Researcher: This site mixes arginines with acidic side chains, beside a stretch of exposed backbone and small nonpolar residues. How does a nanobody satisfy both charges and still fit closely? The target is a putative methylmalonyl-CoA epimerase from the Terrabacteria group.

Target sequence: MFDAQRVVQIGVVVKNLDEAMQYYAENFGMGPFALMDSDVAAANYYGQRRPQHNRIALCRLGPVVFELIECLSGDCVHADYLKEHGEGVDHICFQVDNLEEEIKAFEARGFRYIEGDEREGFAYIDGDKVGGMKIEMVDYDMMAFYEKLLEEQNEGKE

Starting nanobody: QVKLEESGGGLVQAGGSLRLSCAASGSIDYLLTMGWFRQAPGKEREFVADIDLKTGDTYYADSVKGRFTIYRDNYKNTVYLQMNSLKPEDTAVYYCNAFDFLYRTSYWGQGTQVTVSS

Predicted complex (target, then binder):
Amino acid sequence: MFDAQRVVQIGVVVKNLDEAMQYYAENFGMGPFALMDSDVAAANYYGQRRPQHNRIALCRLGPVVFELIECLSGDCVHADYLKEHGEGVDHICFQVDNLEEEIKAFEARGFRYIEGDEREGFAYIDGDKVGGMKIEMVDYDMMAFYEKLLEEQNEGKE
Amino acid sequence: QVKLEESGGGLVQAGGSLRLSCAASGSIDYLLTMGWFRQAPGKEREFVADIDLKTGDTYYADSVKGRFTIYRDNYKNTVYLQMNSLKPEDTAVYYCNAFDFLYRTSYWGQGTQVTVSS
Repeated sequence: MFDAQRVVQIGVVVKNLDEAMQYYAENFGMGPFALMDSDVAAANYYGQRRPQHNRIALCRLGPVVFELIECLSGDCVHADYLKEHGEGVDHICFQVDNLEEEIKAFEARGFRYIEGDEREGFAYIDGDKVGGMKIEMVDYDMMAFYEKLLEEQNEGKE
Repeated sequence: QVKLEESGGGLVQAGGSLRLSCAASGSIDYLLTMGWFRQAPGKEREFVADIDLKTGDTYYADSVKGRFTIYRDNYKNTVYLQMNSLKPEDTAVYYCNAFDFLYRTSYWGQGTQVTVSS
């Protein structure tokens, strides 16, 4: 069963990742940022295998991970958000125990599974977009993922 | 970083078969999938097939279902694409692709030419 207390991430779509990281670091002390050059050759987007290329930055924000996303090319729900709304809070993410079961449960309630990859362990669902946001679900420990990614990047720089 | 080395391309008559291979080396601990894309002259690169390196589950483009088979040798970090009943429209450069879960990024081989003569 979905548990809203298992919130793990807030995701924000921005036009320029470097400028956004600098803004949050300088004004609010947020960081360190772990970076991903998300270059997916065949992502599942509305049931179609589509390329997408995004730059993503993650940092700790209290008990959750703060995610900044810059869309570079291809098809993804974040690019759709940017086109429709400009910059803003794109989604809130929750950890679930069984991603496939939760996707099916939400679809039975009229939500759409709009982007995801069960092999990667994530899914975006979309209902009436109350407040302009999507809901994301992941089946892994988001904070541990951030910490591992940051660790690997720091070791690569030494 | 991940290095991909493809082999097995060549010239074959329509109706024939070829087997491509792709070996992954380097920082491969977080690879989630490996697979193949192809690009014919003047066309966009298109998905052909991939395999989940954890589960062995496979996925195929509709244009190759029933003719192509992807499979893996886990000990060698190598993926194979068996291409049967080849058609002239299968002519393309075939690129190995590996997807890294941690960095969420793709790595590409340099490509191998497959030419199917009528």

Modeller: All the structures and binding effects here are computed, and none is measured. Numbering is sequential along each chain, not an antibody scheme. Substitutions are always in the binder.

Researcher: Does Ser106Asn improve binding, or is it a liability?

Modeller: It's a predicted liability. Both residues at this CDR3 position hydrogen-bond to the backbone of target Asp39, so the contacts don't explain the loss. The starting design remains the current lead.

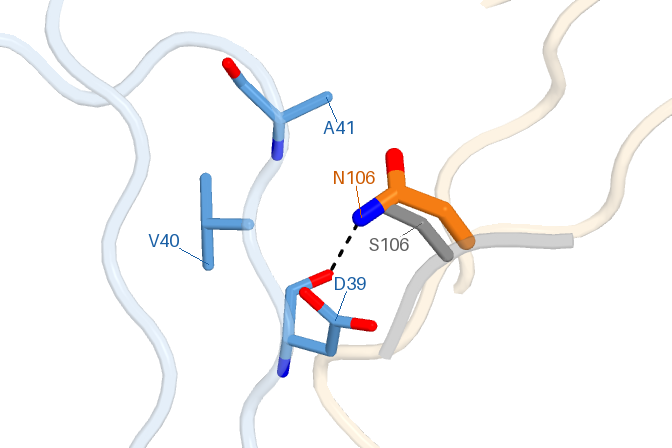
Ser106Asn beside target Asp39, Val40 and Ala41, with the old side chain gray, the new one orange and target residues blue. In every panel, a dashed line is a polar contact in that particular model; only those that persist from model to model count as bonds in the text.

Researcher: Suppose Asp50Trp/Tyr59Phe/Tyr103Leu/Thr105Met were introduced. What would happen?

Modeller: Binding would probably weaken greatly, and no reliable pose emerges. In the lead, CDR2's Asp50 forms salt bridges with target Arg49 and Arg119, and Tyr59 rests on Arg49. In CDR3, Tyr103 meets target Leu149 and Gln153, and Thr105 hydrogen-bonds to target Asp37's backbone. Losing the acid could be costly, but four changes share the blame.

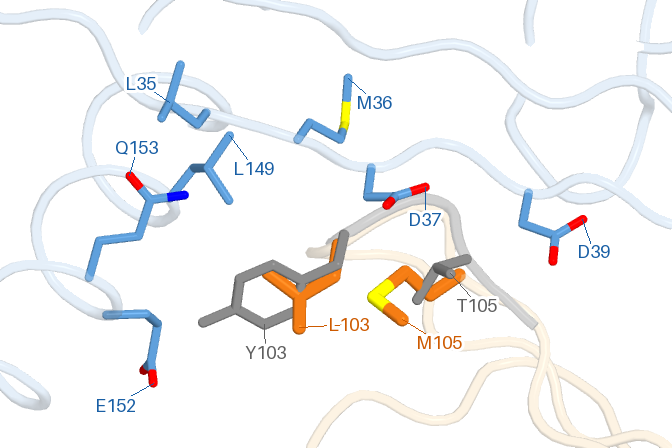
Tyr103Leu and Thr105Met near target Asp37, Leu149 and Gln153.

Researcher: Does Leu102Ile help or hurt?

Modeller: It hurts, by prediction. Leu102 in CDR3 lies against target Phe145, Leu149 and Glu152. Isoleucine branches closer to the backbone and may fit less well, though its pose is too uncertain to tell.

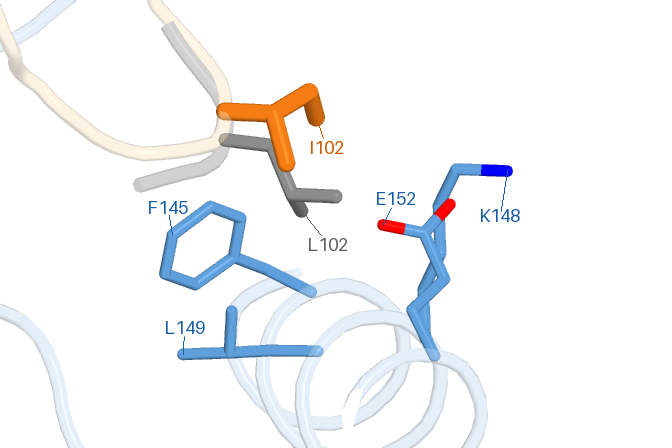
Leu102Ile with target Phe145, Leu149 and Glu152.

Researcher: Does Leu32Ala make this a better binder?

Modeller: No, a much worse one is predicted, with no dependable pose. Leu32 in CDR1 sits against target Arg119 and Glu120. Charged side chains have nonpolar stems, and alanine is probably too short to cover them.

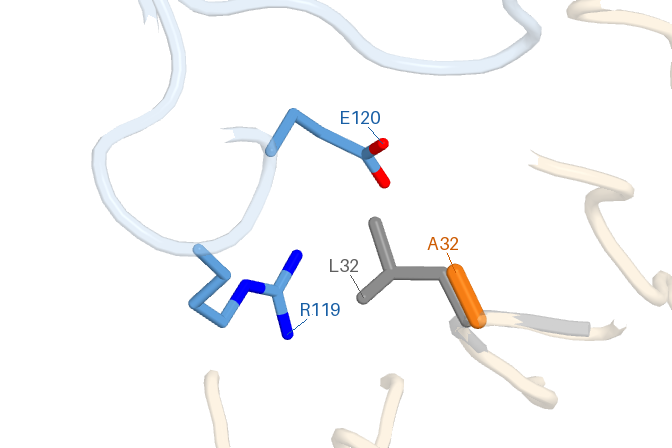
Leu32Ala beside target Arg119 and Glu120.

Researcher: Is Asp52Tyr an improvement or a liability?

Modeller: A predicted improvement, and it becomes the current lead. Asp52 in CDR2 only leans on target Arg119. Tyrosine lies against Arg119 and target Asp117, and hydrogen-bonds to both Asp117 and target Arg49, apparently spanning the charged patch. Arg119 gains a salt bridge with binder Asp57 and a hydrogen bond with Tyr59, while losing Asp50 and Thr33. Binder Phe99 leaves target Glu120.

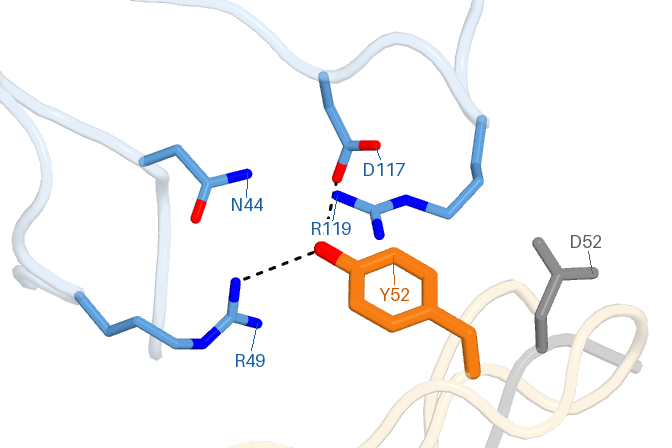
Asp52Tyr among target Arg49, Asp117 and Arg119.

Researcher: Suppose the lead took Ile28Thr/Tyr52Asp/Phe99Tyr/Ser106Asp. What then?

Modeller: Binding would likely fall sharply, and the pose becomes uncertain. Ile28 in CDR1 has no steady contact, but Tyr52's network is given up, Phe99's contact with target Val40 faces a more polar ring, and an acid replaces serine near target Asp39. The effects can't be separated.

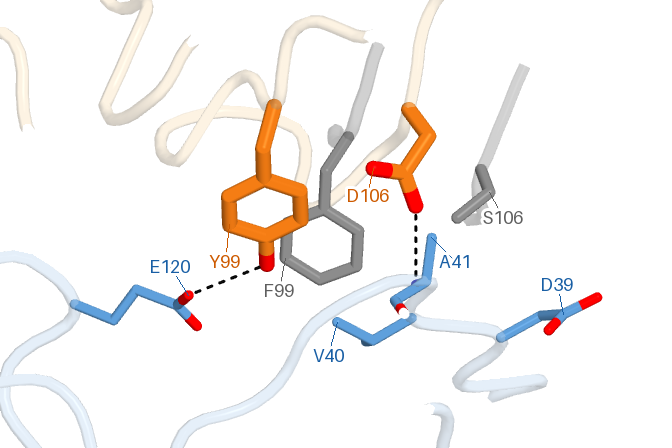
Ser106Asp and Phe99Tyr near target Asp39, Val40, Ala41 and Glu120.

Researcher: Would Phe101Pro help or hurt?

Modeller: It's expected to help, and is carried forward. Either residue touches target Glu120, but now Phe99 returns there too, and binder Tyr103 picks up target Met36 and Phe145. Tyr59 loses its bond to Arg119. Proline restricts the backbone, so it may hold CDR3 in a useful shape.

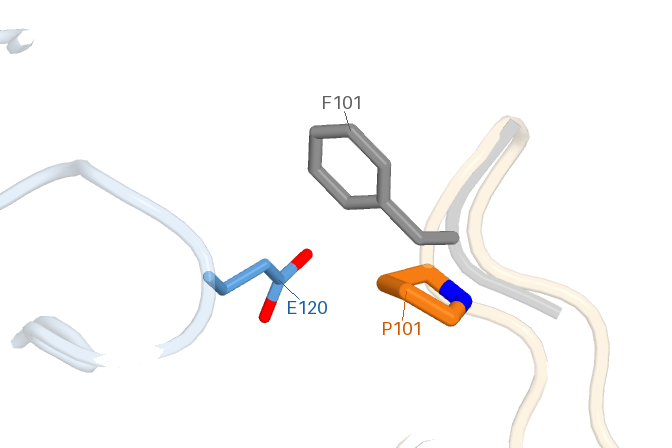
Phe101Pro against target Glu120.

Researcher: Does Asn97Arg give a better binder?

Modeller: No, the prediction is far worse, without a trustworthy pose. Asn97, at the base of CDR3, only grazes target Ala41. A long, charged side chain may not fit beside that small nonpolar residue.

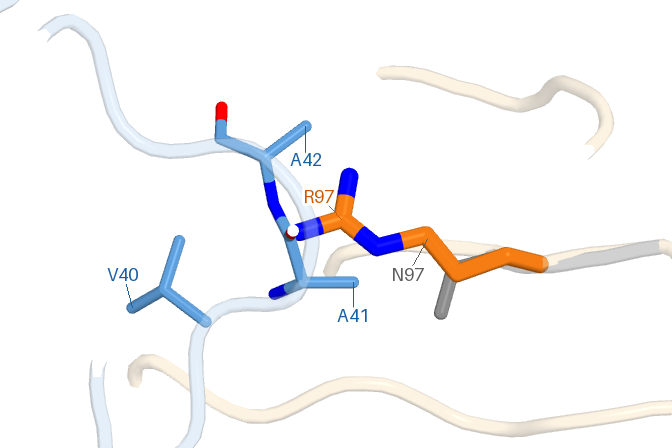
Asn97Arg laid onto the earlier design's pose, near target Val40, Ala41 and Ala42.

Researcher: Does Tyr52Val improve binding, or set it back?

Modeller: It's a large predicted setback. Valine still touches target Arg119 but loses Arg49 and Asp117, and binder Asp57's salt bridge disappears. Nonpolar contact alone seems insufficient without tyrosine's reach and hydroxyl.

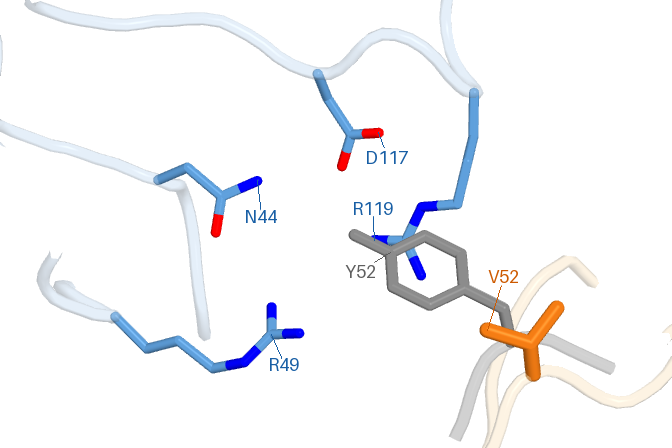
Tyr52Val with target Arg49, Asp117 and Arg119.

Researcher: What would happen with Tyr52Arg/Phe99Tyr/Leu102Gln/Ser106Lys?

Modeller: Binding would probably be much weaker, and the nanobody docks differently. Arg52 hydrogen-bonds to target Asn98, Tyr99 to target Asp139, and Lys106 pairs with target Glu120, while position 102 stays marginal. These new bonds apparently don't repay the loss of the old arrangement.

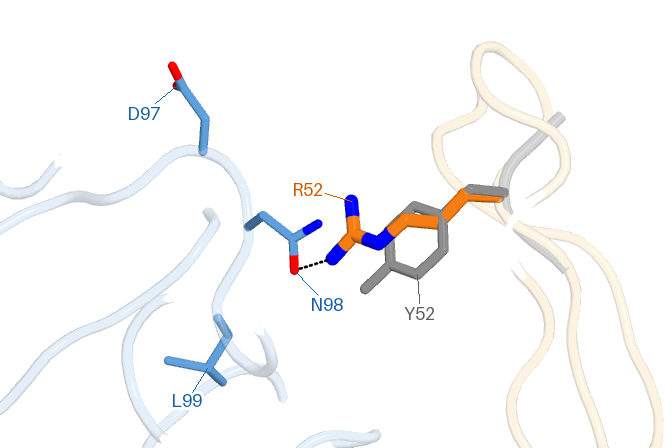
Tyr52Arg near target Asp97, Asn98 and Leu99, with the old binder laid onto the new pose.

Researcher: Tyr52Asn: does it help or hurt?

Modeller: It hurts badly in the prediction, leaving no convincing pose. Asparagine can hydrogen-bond, but is probably too short to link target Arg49 and Asp117, and has no ring to lay on Arg119.

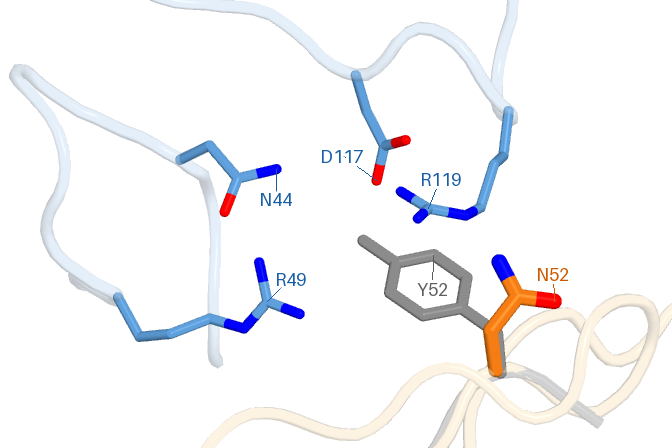
Tyr52Asn laid onto the earlier design's pose, with target Arg49, Asp117 and Arg119.

Researcher: Is the binder any better with Arg104Asn?

Modeller: No, it's predicted to be worse. Asparagine at this CDR3 position keeps the hydrogen bonds to target Ser38 and Asp39's backbone, but loses the salt bridge to target Glu120 and contact with Phe122. Binder Tyr59 regains its bond to Arg119, yet arginine's length and charge seem to count for more.

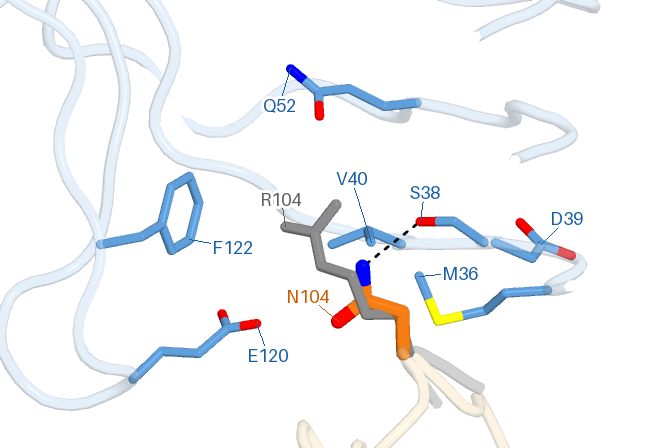
Arg104Asn among target Ser38, Asp39, Glu120 and Phe122.

Researcher: Does Thr55Glu/Asn97Asp/Tyr103Lys/Ser106Asn improve binding, or is it a liability?

Modeller: It improves predicted binding and becomes the current lead. Thr55 in CDR2 hardly reaches target Arg119, whereas glutamate forms a salt bridge with it. Asp97 has no steady contact. Lys103 gives up tyrosine's contacts with target Met36, Phe145, Leu149 and Glu152, and Arg104 leaves Phe122. Asn106 no longer bonds to target Asp39 but keeps a bond to Ala41's backbone and rests against that residue. The salt bridge is a plausible cause, but isn't isolated, and Ser106Asn alone was unfavorable in the starting design.

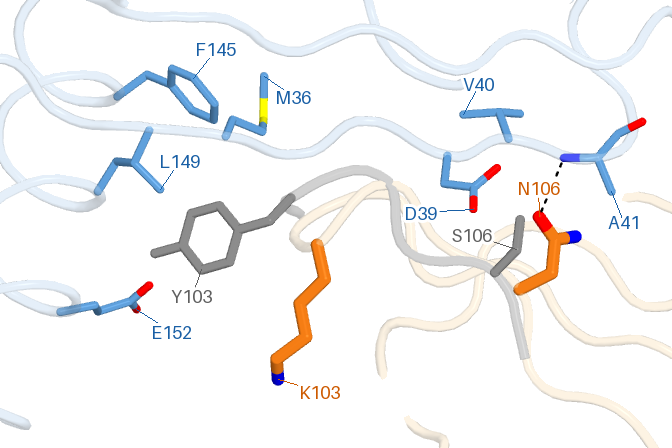
Tyr103Lys and Ser106Asn near target Met36, Asp39, Ala41 and Leu149.

Researcher: Suppose Asp57His/Tyr59Lys/Pro101Val/Thr105Ser came in. How would binding respond?

Modeller: It would probably weaken. His57 trades a salt bridge to target Arg119 for a hydrogen bond, and Lys59 only brushes target Arg49, perhaps repelled by its charge. Val101 still meets Glu120 and position 105 stays peripheral, but binder Leu32 and Phe99 lose Arg119 and Glu120 respectively. No single cause is established.

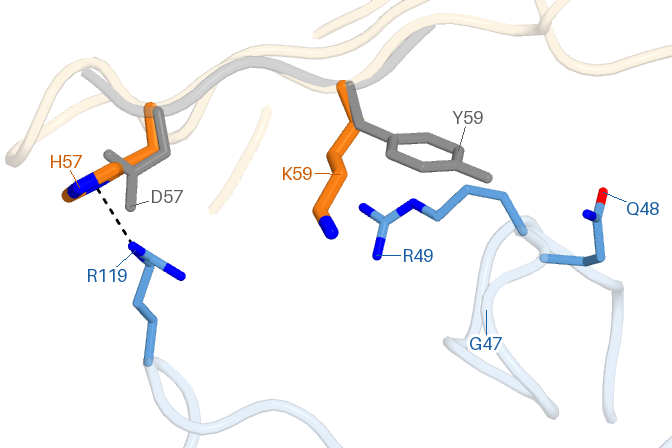
Tyr59Lys and Asp57His near target Arg49 and Arg119.

Researcher: Does Tyr52Asp on its own help or hurt?

Modeller: It's expected to hurt greatly. Aspartate touches only target Arg119, which pairs with binder Asp50 again but loses its salt bridges to Glu55 and Asp57. Regained contacts from Thr33 and Leu102 don't compensate. Tyrosine may also position Arg119 for those two acids.

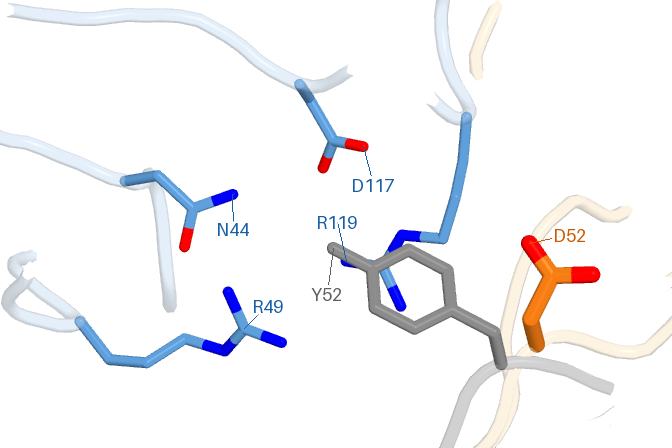
Tyr52Asp with target Arg49, Asp117 and Arg119.

Researcher: Does Asp57Ser/Pro101Lys/Arg104Lys/Thr105Pro make a better binder?

Modeller: No, a far worse one is predicted, and its pose is unresolved. It removes an acid facing target Arg119, the proline beside Glu120 and the arginine spanning Ser38 and Glu120. Pro105 could also distort the backbone next to target Asp39. Any of these might contribute.

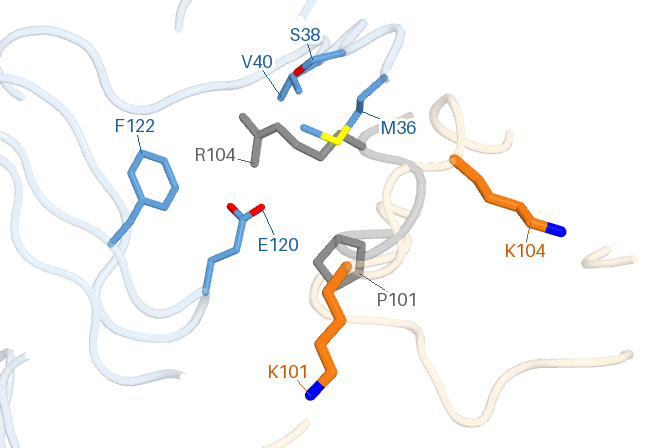
Arg104Lys and Pro101Lys laid onto the earlier design's pose, near target Ser38, Val40 and Glu120.

Researcher: Is Tyr52Asn/Pro101Glu/Leu102Arg/Asn106Gly a gain or a liability?

Modeller: A severe predicted liability, with no credible pose. Tyr52Asn was already damaging alone. Glu101 could also repel target Glu120, and glycine removes the side chain beside target Ala41. Leu102 has no steady contact to lose.

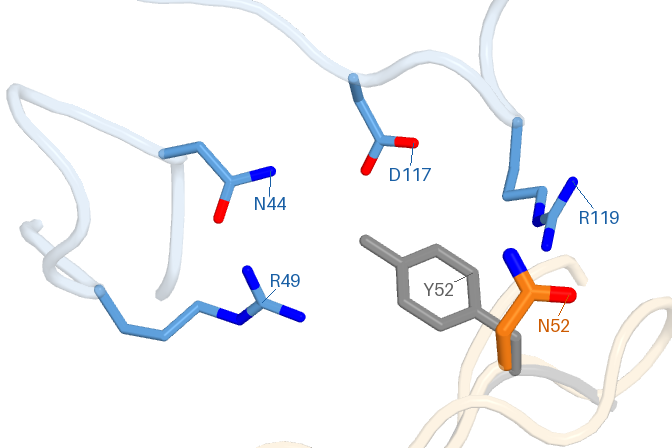
Tyr52Asn laid onto the earlier design's pose, beside target Arg49, Asp117 and Arg119.

Researcher: Which design is best overall?

Modeller: The one carrying Asp52Tyr/Thr55Glu/Asn97Asp/Phe101Pro/Tyr103Lys/Ser106Asn. Its predicted binding is far better than the start's, and its interface is modelled with confidence.

Final sequence: QVKLEESGGGLVQAGGSLRLSCAASGSIDYLLTMGWFRQAPGKEREFVADIYLKEGDTYYADSVKGRFTIYRDNYKNTVYLQMNSLKPEDTAVYYCDAFDPLKRTNYWGQGTQVTVSS

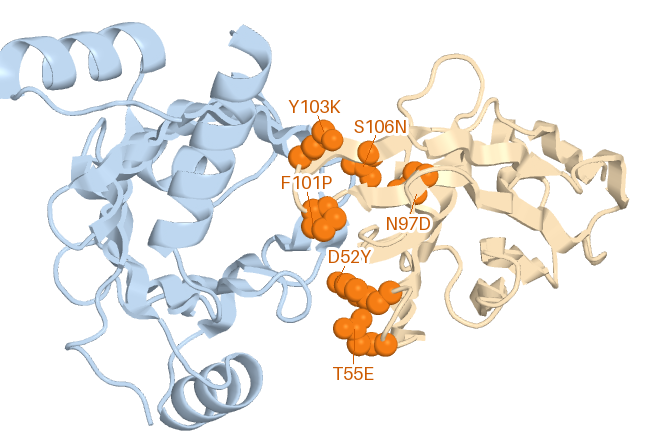
The final complex, with the target pale blue, the binder pale orange and side chains that differ from the start as orange spheres.

Researcher: So what does this target want from a binder?

Modeller: The predictions favor tyrosine at binder position 52, linking target Arg49, Asp117 and Arg119. Around it sit acids, Asp50 for Arg49 and Glu55 and Asp57 for Arg119, while Leu32 and Tyr59 lie against those arginines.

In CDR3 they favor proline at 101 and a long, positive arginine at 104, which pairs with target Glu120 and bonds backbone to backbone with Asp39. Nonpolar contact comes from binder Phe99 on target Val40, and from framework Phe37, Phe47 and Trp108 around target Ala41 and Ala42.

They disfavor short replacements at binder positions 32, 52 and 104, arginine at 97, and combinations that strip acids from around the target's arginines.